# Designing a minibinder against a Dysgonomonas cupin protein

The target is a cupin domain-containing protein from Dysgonomonas.

Target sequence: MDKISSKPFFISNQEPVYTIDKGVTRQFIGYTNDLMTVKVMFEKGAIGYLHKHVHTQSAYIAAGKFEVMINGETKVLIAGDGFLAESNIEHGVVCLESGIIIDTFTPIRKDFYETIKE

Starting binder sequence: QDLDEQIERLLRQIRDVARRIRRNRDGKEGRRRLRSELAWLLRTLARLMMWRARRESEDQSSR

Modelled complex:
């Protein structure tokens, strides 16, 4: 596998913003082959549809309000809260008030990496 | 039109989860999880429909 590595610093107003779905955009904070952290911005009403993936996901709510379902359990989370989606665990989110989720995946989300334009 | 696409995607997920429940292949704990997923999907759909209805009401009241 080729070595993948982002720059060591993320300056939010200088990094590209990628549209990934209605009301959902992403910035890449940092990554290597072993992990990837992204900043995901949601507008009210935007949906992170129910899904799963092999990657373990640790998420932190930086702003806003979200209804989050993890493996059949549902909670409303606000800034300062977070969630863990272990490998292949179904999860989804609904943005109740515009906000930001910081997602870290291990290993790297190669599918996200493939969207980066150079 | 964006709300229509979200509703259709939710309806597809609802049908998929309902089919898995009917197949009854996931055991007791698995079925509980699937029912909770279904409930979440239905609440999400209802929420979208309420936002749609409120938006339509606001448009009419602004005239």
């Amino acid at each position: 596998m080729d070595k993948i590595s982002s720059k060591p610093f993320f300056i939010s107003n200088q990094e590209p913003v990628y549209t990934i779905d209605k009301g959902v955009t992403r910035q890449f904070i940092g990554y290597t082959n072993d992990l990837m952290t992204v900043k995901v911005m949601f507008e009210k009403g935007a949906i992170g549809y129910l899904h799963k993936h092999v990657h373990t996901q640790s998420a932190y709510i930086a702003a806003g309000k979200f209804e989050v379902m993890i493996n059949g359990e549902t909670k409303v989370l606000i800034a300062g809260d977070g969630f863990l989606a272990e490998s292949n665990i179904e999860h989804g989110v609904v943005c109740l008030e515009s906000g930001i989720i910081i997602d870290t995946f291990t290993p790297i989300r190669k599918d996200f990496y493939e969207t980066i334009k150079e | 039109q964006d709300l229509d696409e979200q509703i259709e995607r939710l309806l597809r997920q609802i049908r998929d989860v309902a089919r898995r429940i009917r197949r009854n292949r996931d055991g007791k704990e698995g079925r509980r999880r699937l029912r909770s997923e279904l409930a979440w999907l239905l609440r999400t759909l209802a929420r979208l429909m309420m936002w749609r209805a409120r938006r339509e009401s606001e448009d009419q009241s602004s005239r």

All structures and binding outcomes described here are computed predictions, and none has been measured.

## Round 1: L41Y + T44N

What happens when the binder's second helix takes L41Y + T44N? The variant underperforms the starting design in silico, so the start remains the incumbent. Where Leu41 grazes target Leu50, Tyr41 hydrogen-bonds to its backbone and reaches target Tyr49. Asn44 bonds to target Glu67 but loses Thr44's contact with target Ile47. Binder Gln6 and Gln13 lose their bonds to the target backbone, which may outweigh the gains.

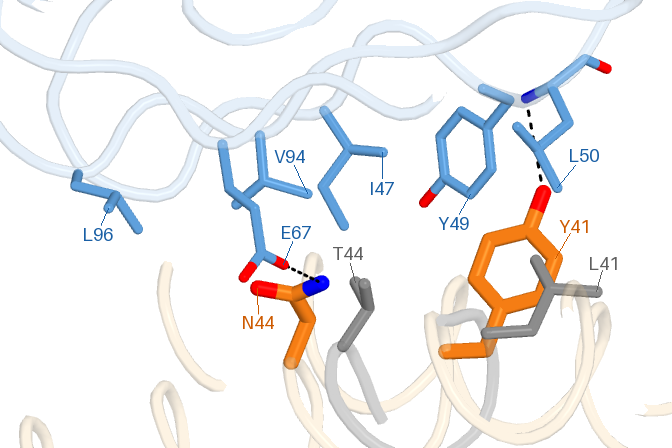
L41Y + T44N near target Ile47, Tyr49, Leu50 and Glu67, with old side chains gray, new ones orange and target residues blue. Here and below, any dashes link polar atoms that lie close in one sampled model; the description keeps to bonds found in a majority of the models.

## Round 2: L3Y + E37M

How does L3Y + E37M fare? It outperforms the incumbent in silico by a wide margin, and both replacements carry forward. Binder position 3 makes no lasting target contact in either form. In the second helix, Met37 lies against target Leu50, Met69 and Glu90 as Glu37 does, but without repelling Glu90, which gains a salt bridge to binder Arg20. Removing that charge is the likely benefit, though neither replacement is tested alone.

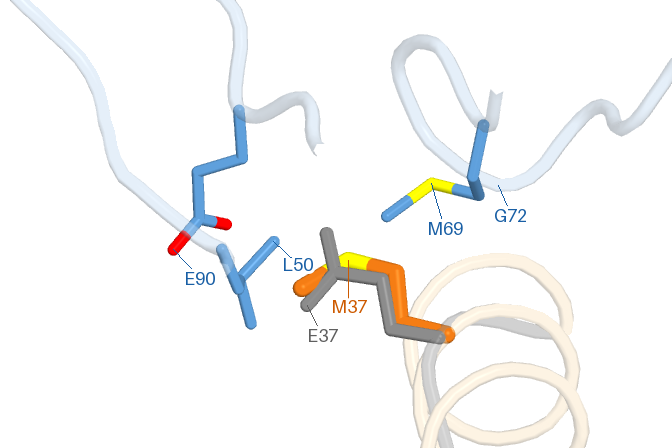
E37M beside target Leu50, Met69 and Glu90.

## Round 3: D2L + M37Q

What follows from D2L + M37Q? The pair underperforms heavily in silico and is dropped. Binder loop position 2 only brushes target Lys22 either way. Gln37 hydrogen-bonds to target Glu90, but its polar amide may suit target Leu50 and Met69 less well than methionine does.

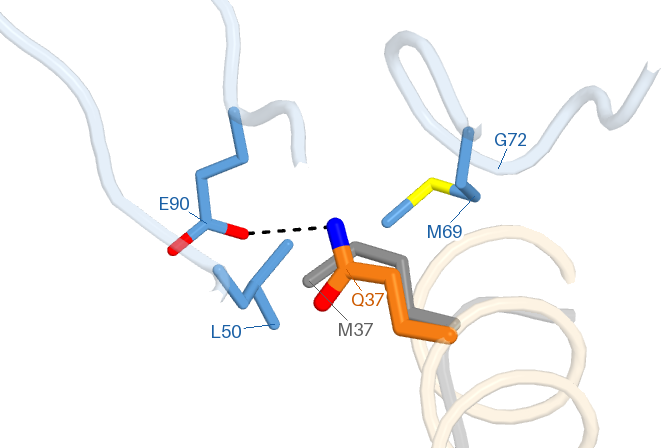
M37Q beside target Leu50, Met69 and Glu90.

## Round 4: Q6E + R9V

Does Q6E + R9V, in the first helix, change the prediction? It roughly matches the incumbent in silico and is not kept. Glu6 trades Gln6's bond to the backbone of target Gly45 for a salt bridge with target Lys22. Val9 still touches target Tyr49 but lacks Arg9's bridge to target Asp21. These changes may cancel.

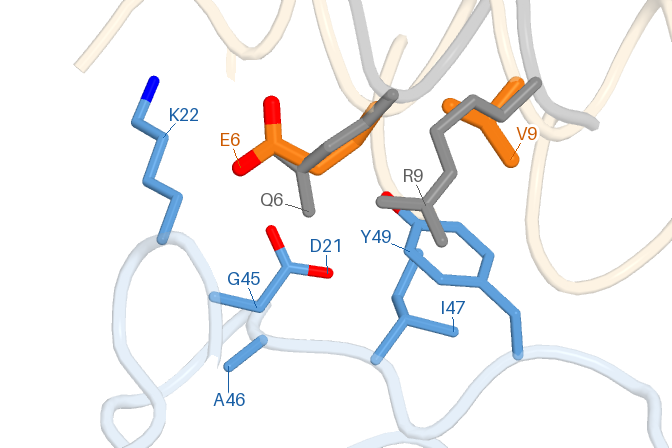
Q6E + R9V among target Asp21, Lys22, Gly45 and Tyr49.

## Round 5: Q13E + R43H

What about Q13E + R43H, one replacement in each helix? In silico it underperforms by a large margin, and the incumbent stays. Glu13 touches target Tyr49 but loses Gln13's bond to the backbone of target Leu50, perhaps because a carboxylate lacks the amide's hydrogen donor. His43 gives up Arg43's salt bridge to target Glu67. Either loss could matter.

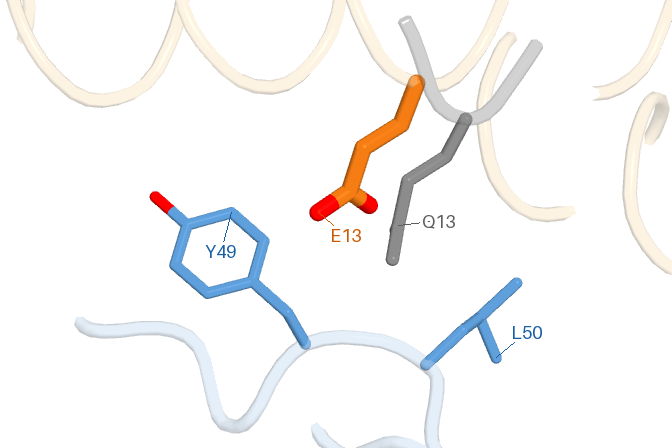
Q13E beside target Tyr49 and Leu50.

## Round 6: Q6V + R33Y

How does the binder respond to Q6V + R33Y? It greatly underperforms in silico, so neither is retained. Valine's side chain cannot reproduce Gln6's hydrogen bond to target Gly45. In the second helix, Arg33 touches target Asn71 and pairs with Glu90, whereas Tyr33 finds no stable partner. With both helices losing contacts, the cost cannot be assigned to one.

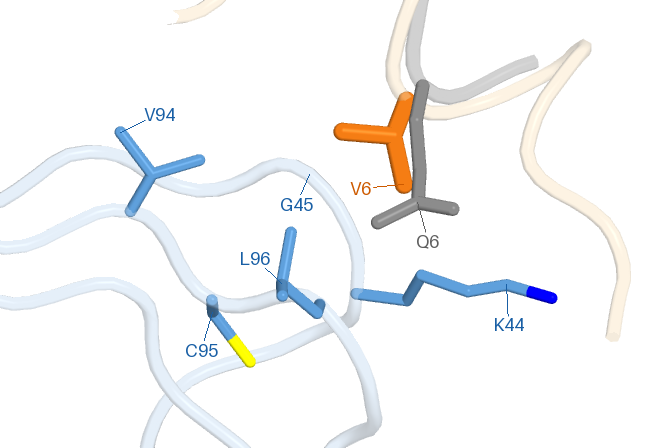
Q6V near target Lys44, Gly45 and Leu96, with the old binder laid onto the new pose.

## Round 7: S36A + R43N

Where does S36A + R43N, in the second helix, leave the design? About level in silico, with the incumbent unchanged. Ala36 rests on target Gly72 just as serine does, while Asn43 loses the salt bridge to target Glu67. That bridge therefore looks dispensable, which casts suspicion on Q13E in round 5.

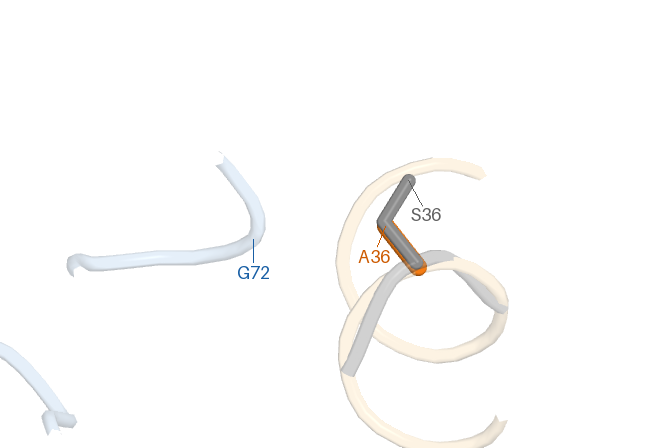
S36A next to target Gly72.

## Round 8: R9L + R20L

What does R9L + R20L do in the first helix? The variant underperforms sharply in silico and is discarded. Leu9 keeps contact with target Tyr49, but the salt bridges from binder Arg9 to target Asp21 and binder Arg20 to target Glu90 both disappear. Since round 4 tolerates losing Arg9, Arg20 seems the more important.

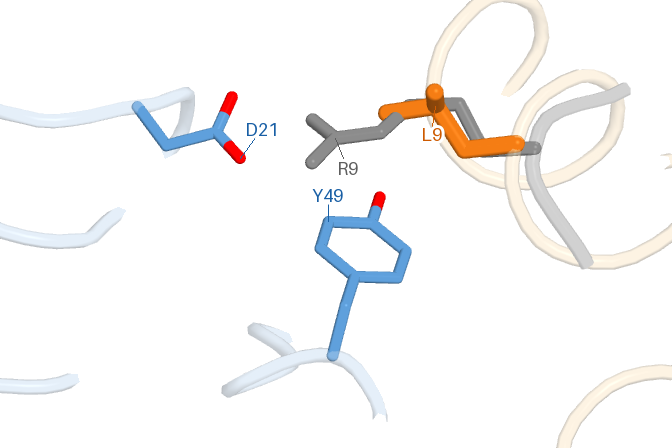
R9L near target Asp21 and Tyr49.

## Round 9: L10V

What comes of shortening a first-helix side chain with L10V? It outperforms the incumbent in silico and takes its place. Leucine and valine both sit against target Tyr49. Binder Trp51 gains contact with target Leu96, while binder Gln6, Arg43 and Thr44 lose interactions. The smaller residue may let the helices settle differently, but the contacts do not clearly explain the gain.

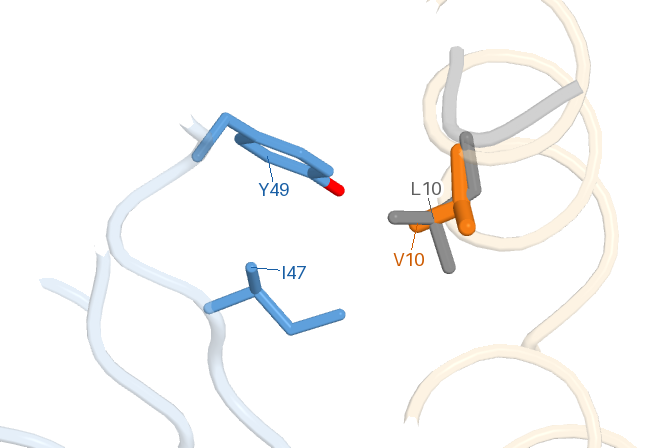
L10V beside target Ile47 and Tyr49.

## Round 10: R20H

How does R20H do on its own? It underperforms in silico, and Arg20 stays. Shorter and mostly uncharged, histidine makes no salt bridge to target Glu90, and binder Arg33 loses its bridge there too. Binder Arg43 pairs again with target Glu67, apparently without compensating. This supports the value of a long, positive side chain at position 20.

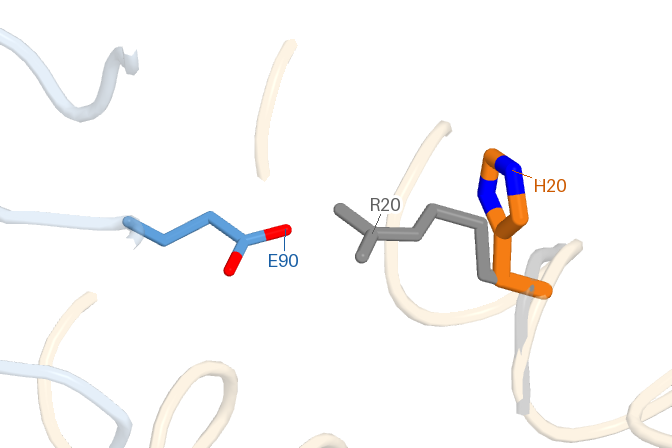
R20H with target Glu90.

## Round 11: Q6M + W51A

What is the effect of Q6M + W51A? The result is a near tie in silico, and the incumbent holds. Met6 exchanges the hydrogen bond to target Gly45 for contact with target Ile47. In the second helix, Ala51 loses the tryptophan's contacts with target Gly45, Val94 and Leu96. Either these contribute little or the methionine offsets their loss.

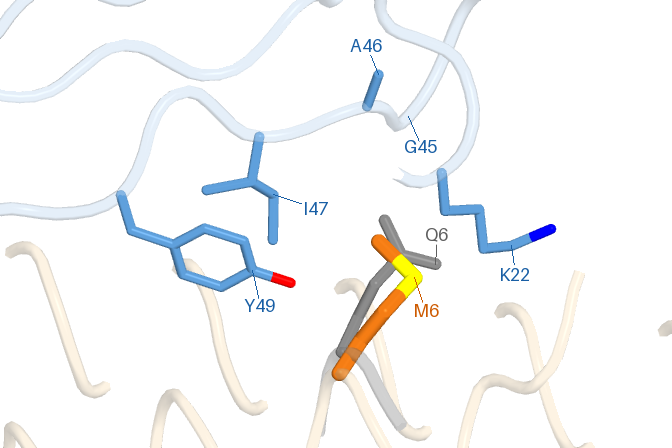
Q6M near target Gly45 and Ile47.

## Round 12: R33K + R47E

How does the second helix take R33K + R47E? This variant underperforms severely in silico and is set aside. Lys33 still touches target Asn71 but does not pair with Glu90. Arg47 bridges to target Glu67 and leans on Leu96, whereas Glu47 puts a negative charge beside that same glutamate. Repulsion is a plausible cause, though it is not isolated.

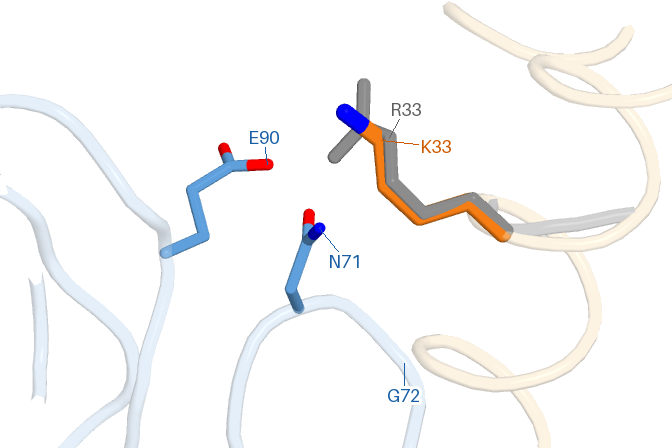
R33K near target Asn71, Gly72 and Glu90.

## Round 13: R9K

Does R9K shift the outcome? It performs about the same in silico, so Arg9 remains. Lys9 keeps contact with target Tyr49 without bridging to target Asp21, further evidence that this salt bridge adds little.

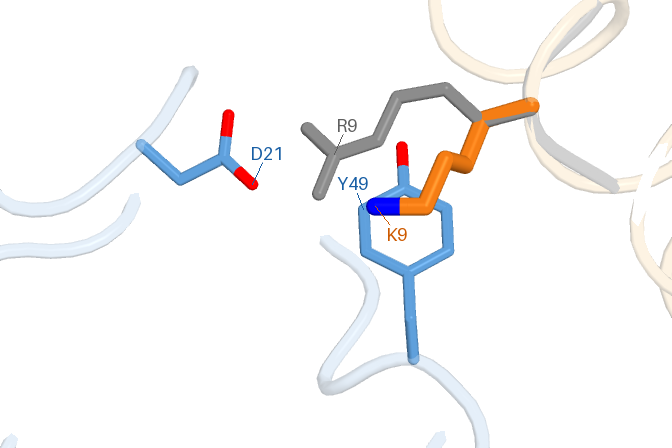
R9K beside target Asp21 and Tyr49.

## Round 14: E5R + S36G

What happens with E5R + S36G? The pair outperforms the incumbent in silico and is adopted. First-helix position 5 has no persistent target contact before or after, and Gly36 touches target Gly72 more lightly than serine does. Elsewhere, binder Asp2 loses its bond to target Lys22, while binder Gln1 bonds to that residue's backbone and meets target Gly45 and Ala46. The benefit may be indirect, and either replacement could supply it.

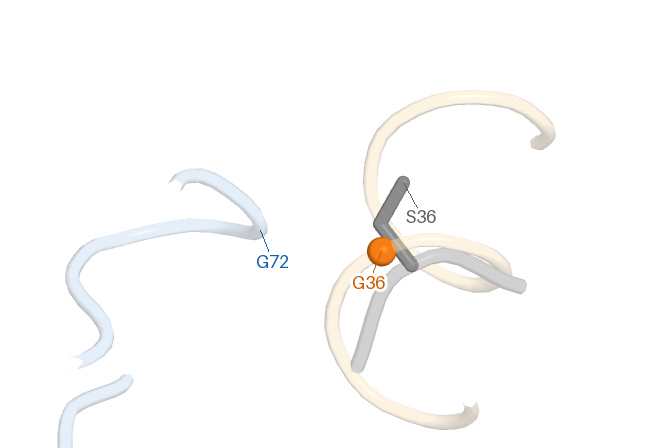
S36G next to target Gly72.

## Round 15: Q6M + L41R

How does Q6M + L41R compare? It underperforms by a wide margin in silico and is dropped. Met6 again touches target Ile47 without bonding to Gly45, Arg41 brings a charge against nonpolar target Leu50, and binder Gln1 loses its contacts. Because Q6M is tolerated in round 11, Arg41 is the likelier problem, although the surrounding sequence differs.

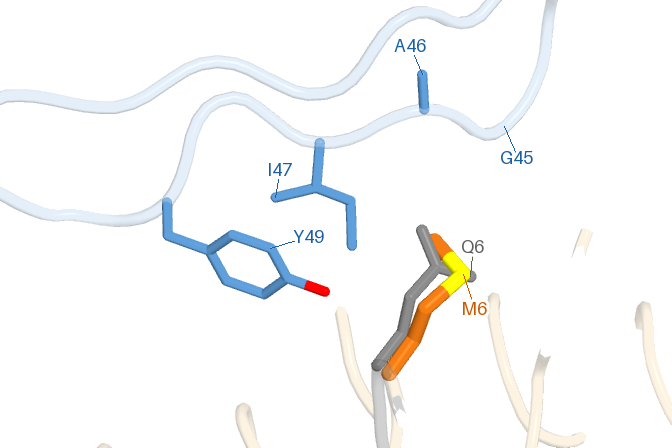
Q6M beside target Gly45, Ala46 and Ile47.

## Round 16: D2S + T44V

What does D2S + T44V bring? In silico it underperforms, leaving the incumbent in place. Ser2, like aspartate, only skims target Lys22. Val44 resembles threonine in size yet sits more loosely against target Val94, and binder Gln1 again lets go of the target. Either change might account for the decline.

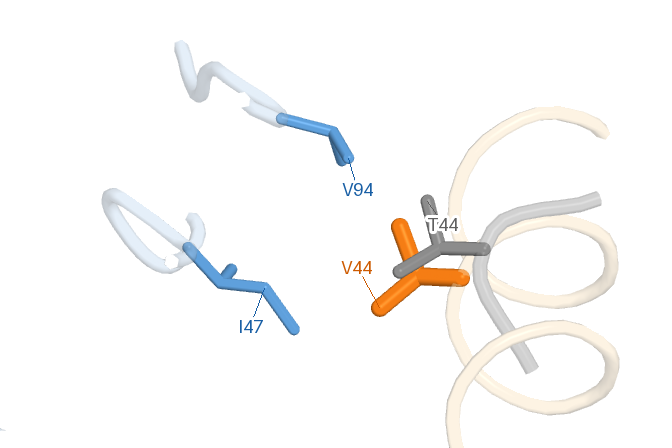
T44V near target Ile47 and Val94.

## Round 17: R33T + M37V

Where does R33T + M37V land? It runs about even with the incumbent in silico and is not adopted. Thr33 retains contact with target Asn71, and Val37 with target Leu50 and Met69, but neither reaches target Glu90. This suggests that Arg33's bridge is optional and that nonpolar character matters more than length at position 37.

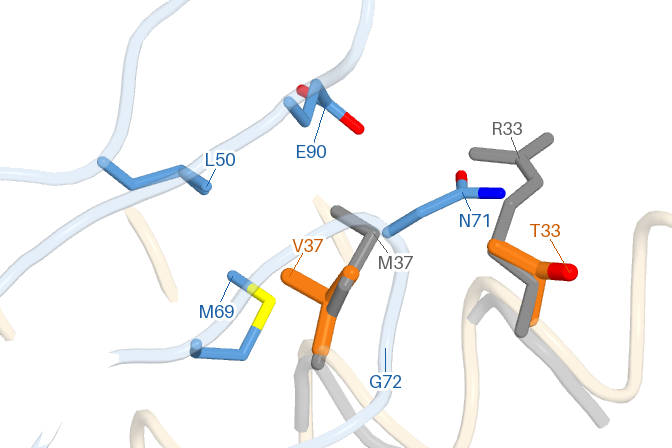
R33T + M37V among target Leu50, Met69, Asn71 and Glu90.

## The design with L3Y + E5R + L10V + S36G + E37M

The best design overall comes from round 14. It far outperforms the start in silico, and its interface is predicted with confidence.

Final binder sequence: QDYDRQIERVLRQIRDVARRIRRNRDGKEGRRRLRGMLAWLLRTLARLMMWRARRESEDQSSR

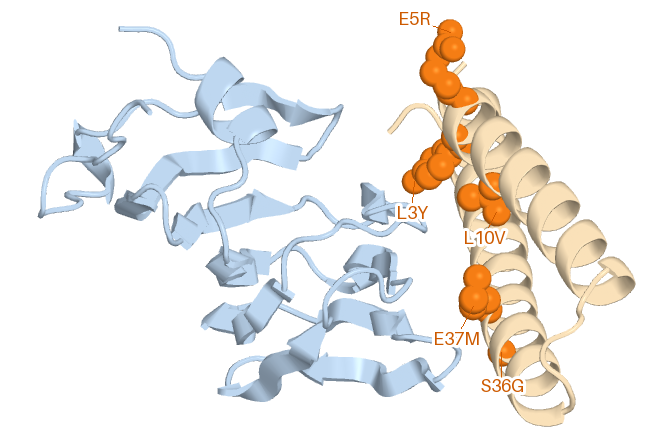
The final complex, with the target pale blue, the binder pale orange and side chains that differ from the start as orange spheres.

## What the predictions favor

The predictions favor a largely nonpolar center on the binder's second helix. Position 37 does best with methionine or valine against target Leu50 and Met69. Binder Trp40 spreads over the target strands around Met69 and Val94, and binder Leu48 covers target Ile47, though neither is varied. Leu41 and Thr44 are worth keeping in the binder, since every pair that alters one underperforms.

Around this center, the models favor binder Arg20 facing target Glu90 and, less certainly, binder Arg47 facing target Glu67 and binder Gln13 bonding to the backbone of target Leu50. Valine is preferred to leucine at binder position 10, beside target Tyr49. Arg5 and Gly36 help the binder as a pair, possibly through Gln1's contacts. Binder positions 6, 9, 33, 43 and 51 each accept some replacement, mostly in combinations.

For better predicted binding, avoid acidic side chains beside target Glu67 or Glu90, and polar or charged ones at binder positions 37 and 41, even when they offer a new hydrogen bond.